Side-chain changes in an antibody Fv against a bacterial (2Fe-2S)-binding protein

Target, a bacterial (2Fe-2S)-binding protein: MPKIEAETANGTVAFEAPKGNKLVLAIEDAGIDILHRCGGNARCTTCRVEILAGDPGEMGELERDRLAMESELADNVRLSCQIHINDDLKVRVINQASVRGMDAGPRPLED

Starting Fv, with the heavy chain (HC) and light chain (LC) each numbered sequentially: VH: EVKLQQSGAELVMPGASVKMSCKASGYTSDYYIMHWVKQRPGQGLEWIGAILLYTGQTSYNQKFKGKATLTVDESSSTAYMQLSSLTSEDSAVYYCARRYYGLNYWGQGTTLTVSS VL: DIVMTQSQKFMSTSVGDRVSVTCKASQNVGSFLAWYQQKPGQSPKALIYSASKRSSGVPDRFTGSGSGTDFTLTISNVQSEDLAKYFCQQSKQRPVTFGGGTKLEIK

Predicted starting complex, target first:
Amino acid sequence: MPKIEAETANGTVAFEAPKGNKLVLAIEDAGIDILHRCGGNARCTTCRVEILAGDPGEMGELERDRLAMESELADNVRLSCQIHINDDLKVRVINQASVRGMDAGPRPLED
Amino acid sequence: EVKLQQSGAELVMPGASVKMSCKASGYTSDYYIMHWVKQRPGQGLEWIGAILLYTGQTSYNQKFKGKATLTVDESSSTAYMQLSSLTSEDSAVYYCARRYYGLNYWGQGTTLTVSS
Amino acid sequence: DIVMTQSQKFMSTSVGDRVSVTCKASQNVGSFLAWYQQKPGQSPKALIYSASKRSSGVPDRFTGSGSGTDFTLTISNVQSEDLAKYFCQQSKQRPVTFGGGTKLEIK
């Protein structure tokens, strides 16, 4: 089972997630209040993470096109709603509901 | 099926501005960015910029900043491009296009002629 | 800006032949490369995305290959309707840039 290490505002959280799961859901199910304001549809960037180690898989066309709208993102930024877990990952969660003072948004679809 | 219908050809004077439209029809539940592309006769394609239809957020080719302004009316699924301070170099066919596994959906093009 | 170069401006071939259109990027674009077909008087149509993946409805005689800086569109069993101009496009980095195009003529 892939092991995920997520850096958060409150420290690093380590957990396991099934292969094939959406990363944004695995992070939320581990008790981390990651933002997903658009509901996991690549319409926003609030679910973005930095990939610190491991292979998140290829970036899809929708994710890449959405991220290309931003002028100042680091090269290792991905949309966690667009990542399906394949192997161990180390990530940094960029936006948390408790930090930003807002509702996390609709839960993304598992499919 | 998504269809992109662009506004009709324009004949304008140098120094004027023009605003052309691109109306999307057909269903998609997915992400929607509208791209704009310029093609002068016998020449290649130049990317002008893109606009996120749900928020109006834009990304421009630096070459076209100040020349092109992209806007959207989400309620009518219509994207607009305004070109300002027109010169003969702006005479071209202008396309809107939507990405879905490549730029799969293109409008029919709007021909702009800037006469001296 | 990333410059996309298609060194062959014109190519002539016959029905049934195999042709290859090349495209070179001035910088590594990974697999963020697409190919488009534009027939006379028409809008461009997508053929290939992500360097090697065919767009919906594109015949399998069109294949894309390459990564990084050197890319090839191969058309096997050329048909008369393949008379068109072919463009590559990178989307690794803004601004999105296109190759100058290769015009394929059928004898």
């Amino acid at each position: 089972m892939p092991k995920i290490e997520a850096e958060t505002a409150n420290g690093t959280v380590a957990f396991e997630a099934p292969k094939g799961n959406k990363l944004v859901l695995a992070i939320e199910d581990a008790g981390i209040d990651i933002l997903h304001r658009c509901g996991g549809n690549a319409r926003c960037t609030t679910c973005r993470v930095e990939i610190l180690a491991g292979d998140p898989g290829e970036m899809g066309e929708l994710e890449r096109d959405r991220l290309a709208m931003e002028s100042e993102l680091a090269d290792n930024v991905r949309l966690s709603c667009q990542i399906h877990i394949n192997d161990d990952l180390k990530v940094r969660v960029i936006n948390q509901a408790s930090v930003r003072g807002m509702d996390a948004g609709p839960r993304p679809l598992e499919d | 099926e998504v269809k992109l219908q662009q506004s009709g050809a324009e004949l304008v004077m140098p120094g004027a501005s023009v605003k052309m439209s691109c109306k999307a029809s057909g269903y998609t539940s997915d992400y929607y960015i509208m791209h704009w592309v310029k093609q002068r006769p016998g020449q290649g394609l130049e990317w002008i910029g893109a606009i996120l239809l749900y928020t109006g957020q834009t990304s421009y080719n630096q070459k076209f900043k100040g020349k092109a302004t992209l806007t959207v009316d989400e309620s009518s699924s219509t994207a607009y491009m305004q070109l300002s301070s027109l010169t003969s170099e702006d005479s071209a066919v202008y396309y809107c296009a939507r990405r879905y596994y490549g730029l799969n959906y293109w409008g029919q093009g709007t021909t702009l002629t800037v006469s001296s | 800006d990333i410059v996309m170069t298609q060194s062959q401006k014109f190519m002539s071939t016959s029905v049934g032949d195999r042709v290859s259109v090349t495209c070179k990027a001035s910088q590594n674009v990974g697999s963020f490369l697409a190919w488009y077909q534009q027939k006379p008087g028409q809008s461009p149509k997508a053929l290939i995305y992500s360097a090697s993946k065919r767009s919906s409805g594109v015949p399998d005689r069109f294949t894309g290959s390459g990564s990084g800086t050197d890319f090839t569109l191969t058309i096997s069993n050329v048909q008369s309707e393949d008379l068109a101009k072919y463009f590559c496009q990178q989307s690794k980095q803004r601004p999105v840039t296109f190759g100058g195009g290769t015009k394929l003529e059928i004898k």

All structures and effects on binding were predicted by computation rather than measured.

Trial 1. As for HC Q57->D with LC S91->P, the binder ended up with far worse predicted binding than the starting design, which remained the template. HC Q57 in CDR-H2 had hydrogen-bonded to target E70, and LC S91 in CDR-L3 had bonded to target R64 through both backbone and side chain. The variant could not be placed reliably. Aspartate may have repelled the glutamate, and proline lacks both a hydroxyl and a backbone NH, so either change could have been responsible.

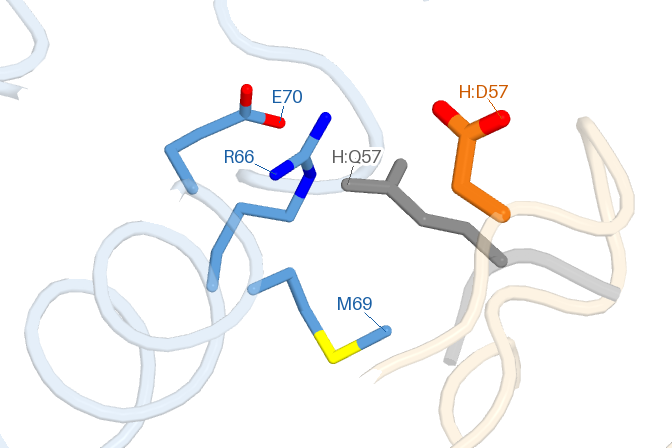
HC Q57->D, with the old side chain in gray, the new one in orange and target R66, M69 and E70 in blue. Throughout, dashed lines are the polar contacts of just the one model drawn; some don't hold up in repeat predictions, and the text doesn't count them.

Trial 2. As a result of HC I51->R and HC S59->G, predicted affinity decreased sharply, and the template was kept. Of these CDR-H2 residues, S59 had rested against target M69, while I51 only grazed it. No dependable bound structure emerged. Glycine may have removed support for the methionine, or the long, charged arginine may have disturbed the loop.

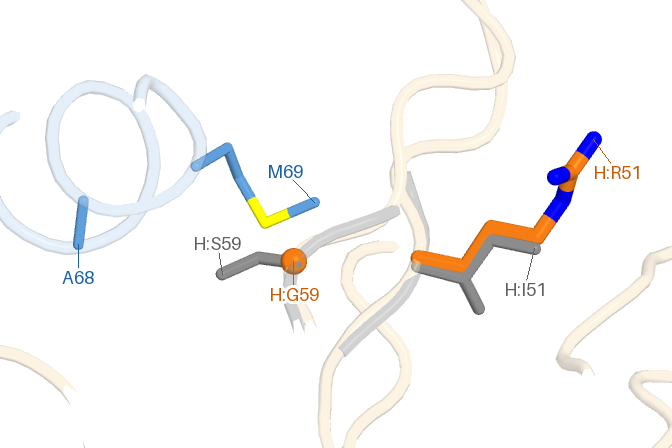
HC S59->G and HC I51->R, overlaid on the template's pose beside target A68 and M69.

Trial 3. As a variant of the template, the Fv with HC I33->K and LC K53->N was a far weaker binder in the prediction and was dropped. HC I33 in CDR-H1 had packed against target D65, R66 and M69, whereas LC K53 in CDR-L2 scarcely reached target E58. The variant's placement was uncertain. The more central HC change was the likelier cause, although this pair alone could not establish that.

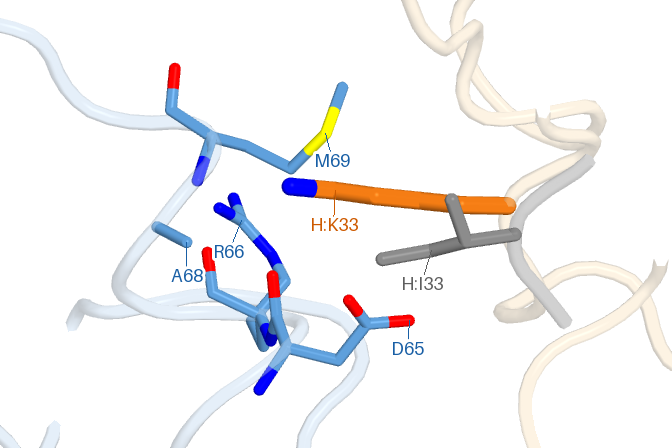
HC I33->K, superimposed on the template's pose near target D65, R66, A68 and M69.

Trial 4. With the template as the baseline, HC S29->D raised predicted affinity for the target. The CDR-H1 serine had only brushed target R43, but aspartate formed a salt bridge with it and added a hydrogen bond through its own backbone. Pairing opposite charges probably helped secure this loop. Elsewhere, the backbone of LC S50 gained a bond to target E61, and that of LC S91 lost its bond to target R64. The variant became the template.

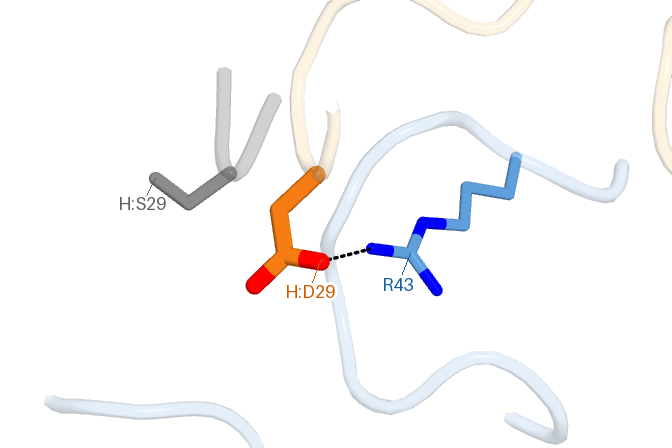
HC S29->D beside target R43.

Trial 5. With HC L52->I and LC R94->H in place, the binder was predicted to bind better, and both changes were carried forward. In CDR-H2, isoleucine kept the leucine's contact with target R66 and also reached target M69. In CDR-L3, arginine had touched target A68 and held target D65 by a salt bridge and a bond to its backbone. Histidine instead bonded to the backbone of target A68 and lay against A68 and M69. HC A50 and HC Y101 gained packing with target M69 and E61, respectively, while HC Q57, R99 and G102 lost some contact with these same residues. Closer enclosure of the methionine may explain the gain, but neither change was tested alone.

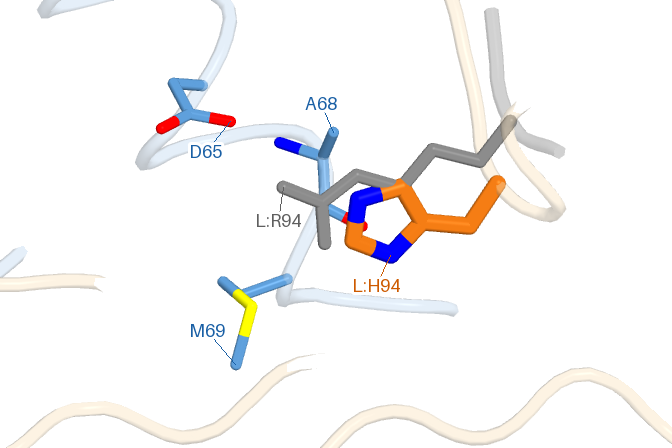
LC R94->H with target D65, A68 and M69.

Trial 6. As for HC I33->D with HC Y101->L, the binder ended up binding far worse in the model, and the template stood. Aspartate gave up the isoleucine's packing against target D65 and M69, retaining only a glancing contact with M69. In CDR-H3, leucine met target L62 where tyrosine had met target E61. Despite some new contacts elsewhere, HC Y32 also lost its hold on target A42 and R66, and HC Y54 its packing against target R43. A carboxylate beside target D65 was plausibly unfavorable, though the leucine may have contributed.

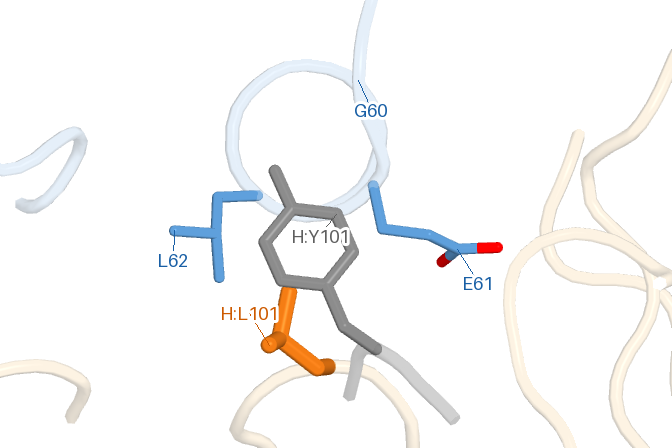
HC Y101->L near target G60, E61 and L62.

Trial 7. As a result of HC R99->S and LC K92->L, computed affinity increased, and the pair entered the template. The CDR-H3 arginine had formed salt bridges with target E61 and D65, whereas serine simply hydrogen-bonded to D65. LC position 92 in CDR-L3 kept its backbone bond to target R64. HC Y101 gained packing against target L62, and HC D29 lost its salt bridge with target R43. The smaller serine may have let CDR-H3 settle against the target helix, outweighing the lost charge pairs.

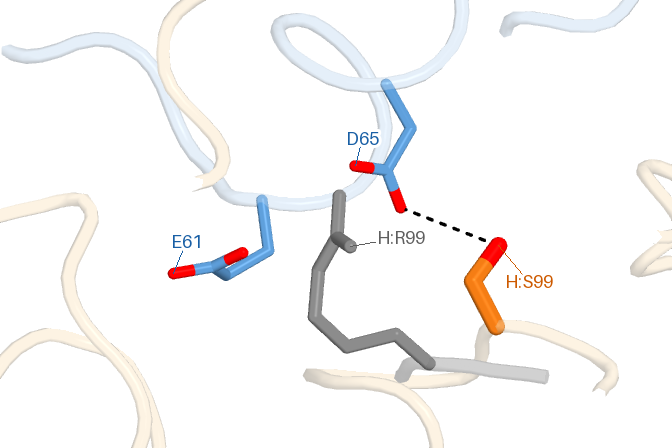
HC R99->S beside target E61 and D65.

Trial 8. As a variant of the template, the reversion LC L92->K was predicted to be about equally effective as a binder. Both residues bonded to target R64 through the backbone, which probably explained why the side chain mattered little. This pointed to HC R99->S as the source of the preceding gain. The template retained leucine.

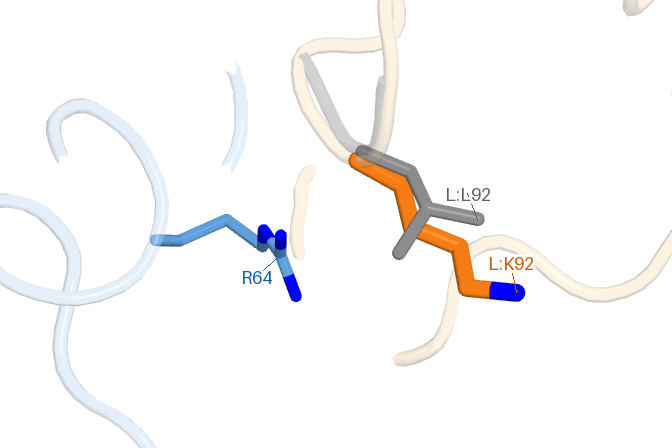
LC L92->K next to target R64.

Trial 9. Relative to the template, HC I33->E with HC I52->W greatly lowered predicted affinity and was discarded. Both isoleucines had packed against target M69, with HC I33 also meeting target D65 and HC I52 meeting target R66. The model found no convincing arrangement for the variant. Charge repulsion from glutamate and crowding by tryptophan were both reasonable explanations.

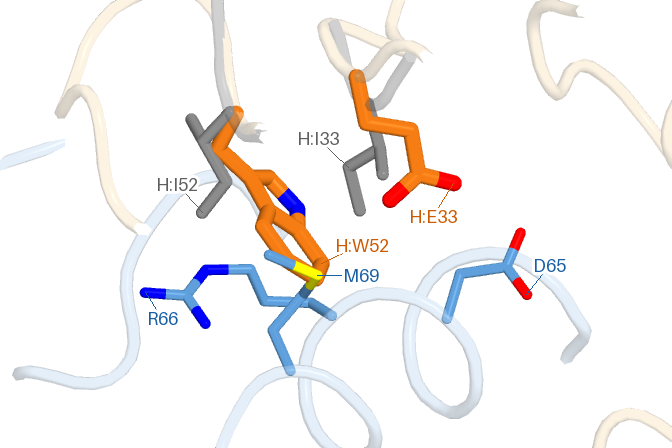
HC I52->W and HC I33->E, overlaid on the template's pose with target D65, R66 and M69.

Trial 10. With HC A50->T in place, the binder was expected to bind far worse, so alanine stayed. Both residues at this CDR-H2 position lay against target M69, and the contacts did not explain the loss. One possibility was that the site had too little room for a branched, partly polar side chain.

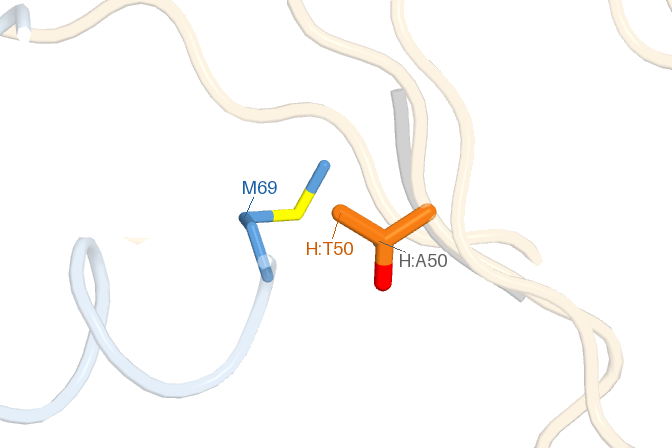
HC A50->T beside target M69.

Trial 11. As for HC Y101->R with LC S91->F, the binder ended up with weaker predicted binding, and neither change was kept. The tyrosine had covered target E61 and L62, but arginine hardly reached E61 despite its complementary charge. Phenylalanine packed against target E61 and R64, which serine had only skimmed. HC D29 regained its salt bridge with target R43, but HC S99 lost its bond to target D65, and target E61 lost its contacts with LC F32 and the backbone of LC S50. The new ring may have displaced useful neighbors, or the missing tyrosine may have mattered more.

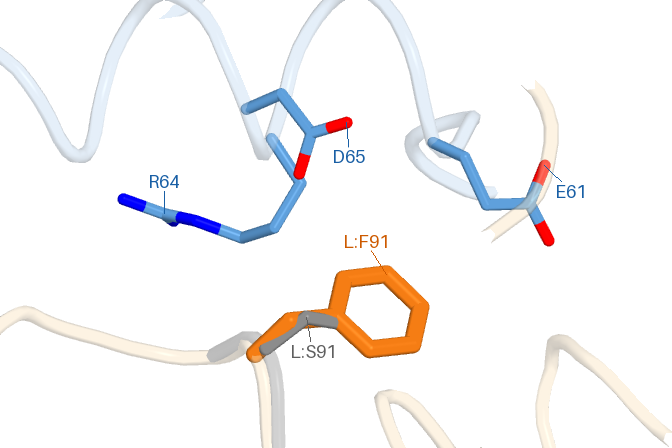
LC S91->F among target E61, R64 and D65.

Trial 12. After HC I51->A, predicted affinity held about level, and the template was unchanged. Isoleucine and alanine each made only marginal contact with target M69, so a large side chain appeared unnecessary here. The loss in trial 2 therefore more likely came from introducing arginine, from HC S59->G, or from both.

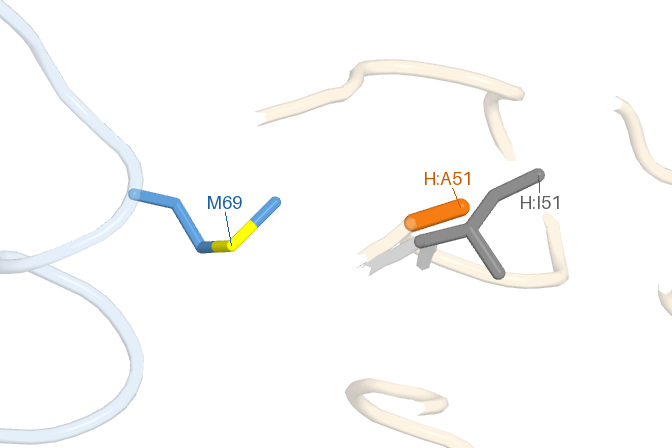
HC I51->A near target M69.

Trial 13. As a variant of the template, the Fv with HC Y54->Q and LC S50->H was a roughly equal binder in the model and was not adopted. The CDR-H2 tyrosine had lain against target R43 and bonded to its backbone, while glutamine made little contact. In CDR-L2, histidine preserved the serine's side-chain bond to target E61 and exchanged the backbone bond for packing. Both changes may have been neutral, or their effects may have cancelled.

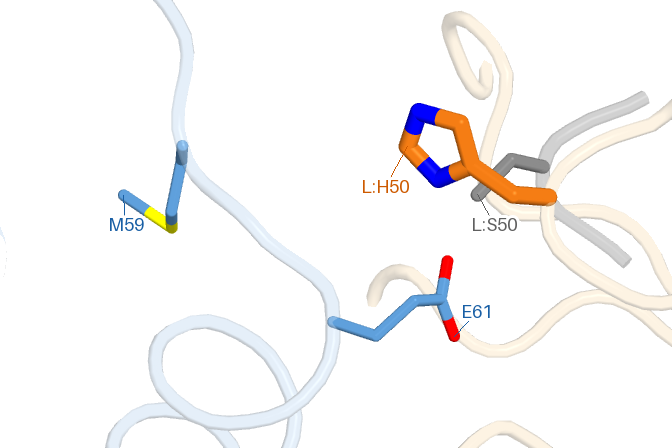
LC S50->H with target M59 and E61.

Trial 14. With the template as the baseline, HC I33->K alone steeply lowered predicted affinity and was rejected. Isoleucine had rested on target D65 and M69, and the lysine variant had no trustworthy placement. Lysine was thus sufficient for a large loss in this template, even near an acidic target residue. Together with the aspartate and glutamate variants, this suggested a need for nonpolar packing rather than charge of either sign.

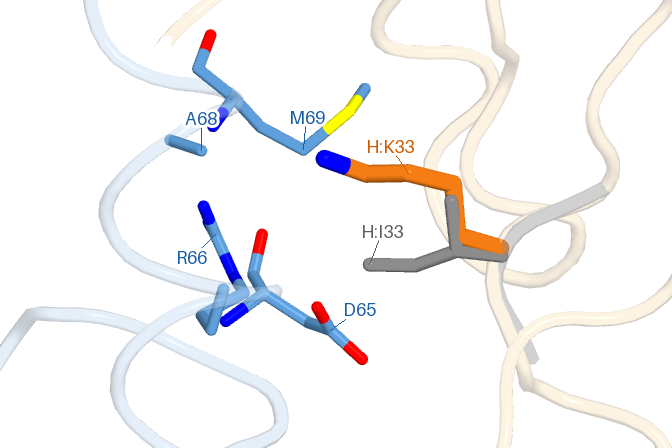
HC I33->K, laid over the template's pose beside target D65, R66, A68 and M69.

Trial 15. With HC I52->D and LC H94->W in place, the binder was predicted to bind much more weakly, and the template was retained. HC I52 had contacted target R66 and M69, while LC H94 had engaged target A68 and M69. No reliable complex was obtained. Aspartate may have stripped nonpolar cover from the methionine, and tryptophan may have been too large for the histidine's site.

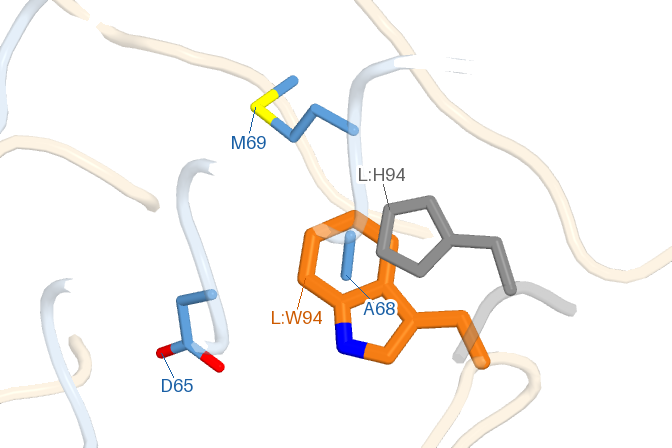
LC H94->W, superimposed on the template's pose near target D65, A68 and M69.

Trial 16. As for HC Y31->F with LC F32->Y, the binder ended up binding worse in the prediction, and the pair was set aside. In CDR-H1, tyrosine had leaned on target L62, but phenylalanine made no consistent contact. In CDR-L1, phenylalanine had spanned target M59, E61 and R64, whereas tyrosine bonded to the M59 backbone and packed only against R64. The new hydrogen bond apparently did not offset the packing lost at the two sites.

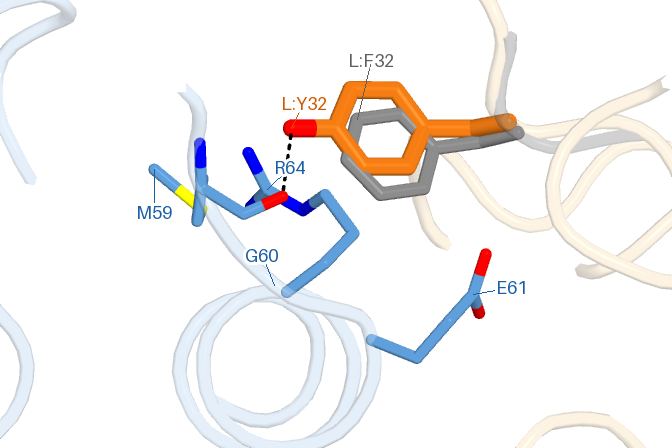
LC F32->Y with target M59, G60, E61 and R64.

The best design was the template from trial 7, carrying HC S29->D, HC L52->I, HC R99->S, LC K92->L and LC R94->H. It was predicted to bind far better than the starting Fv, with moderate confidence in the modelled interface.

Final sequence: VH: EVKLQQSGAELVMPGASVKMSCKASGYTDDYYIMHWVKQRPGQGLEWIGAIILYTGQTSYNQKFKGKATLTVDESSSTAYMQLSSLTSEDSAVYYCARSYYGLNYWGQGTTLTVSS VL: DIVMTQSQKFMSTSVGDRVSVTCKASQNVGSFLAWYQQKPGQSPKALIYSASKRSSGVPDRFTGSGSGTDFTLTISNVQSEDLAKYFCQQSLQHPVTFGGGTKLEIK

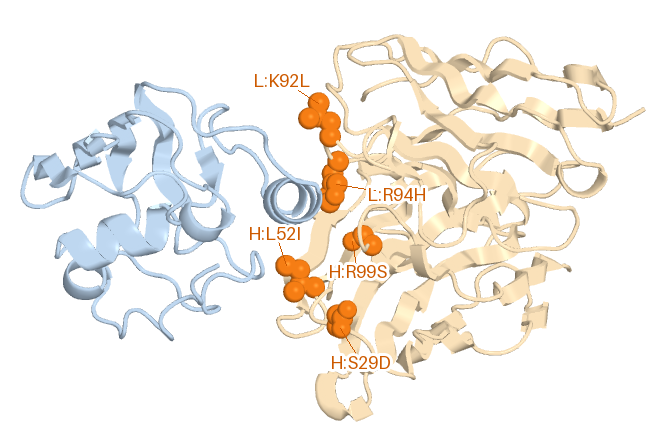
The final complex, with the target in pale blue, the binder in pale orange and side chains that differ from the start as orange spheres.

The predictions favored uncharged, closely fitting side chains around target M69: isoleucine at HC 33 and 52, alanine at HC 50, serine at HC 59 and histidine at LC 94. Along the target helix, they favored a small hydrogen-bonding residue at HC 99 facing D65, with the rings of HC Y31, HC Y101 and LC F32 covering target E61, L62 and R64. Polar partners completed the site, HC Q57 for target E70 and LC S50 for target E61. Aspartate at HC 29 helped when introduced, although in the final model target R43 was held by HC D30, Y32 and Y54. HC 51 tolerated alanine, and LC 92 accepted lysine or leucine.

The clearest things to avoid were lysine at HC 33 and threonine at HC 50. Paired changes also argued, less directly, against acids at HC 33, 52 and 57, tryptophan around target M69, and proline or phenylalanine at LC 91. Although the site was rich in charged residues, predicted binding generally favored snug packing and well-placed hydrogen bonds over additional charge at its center.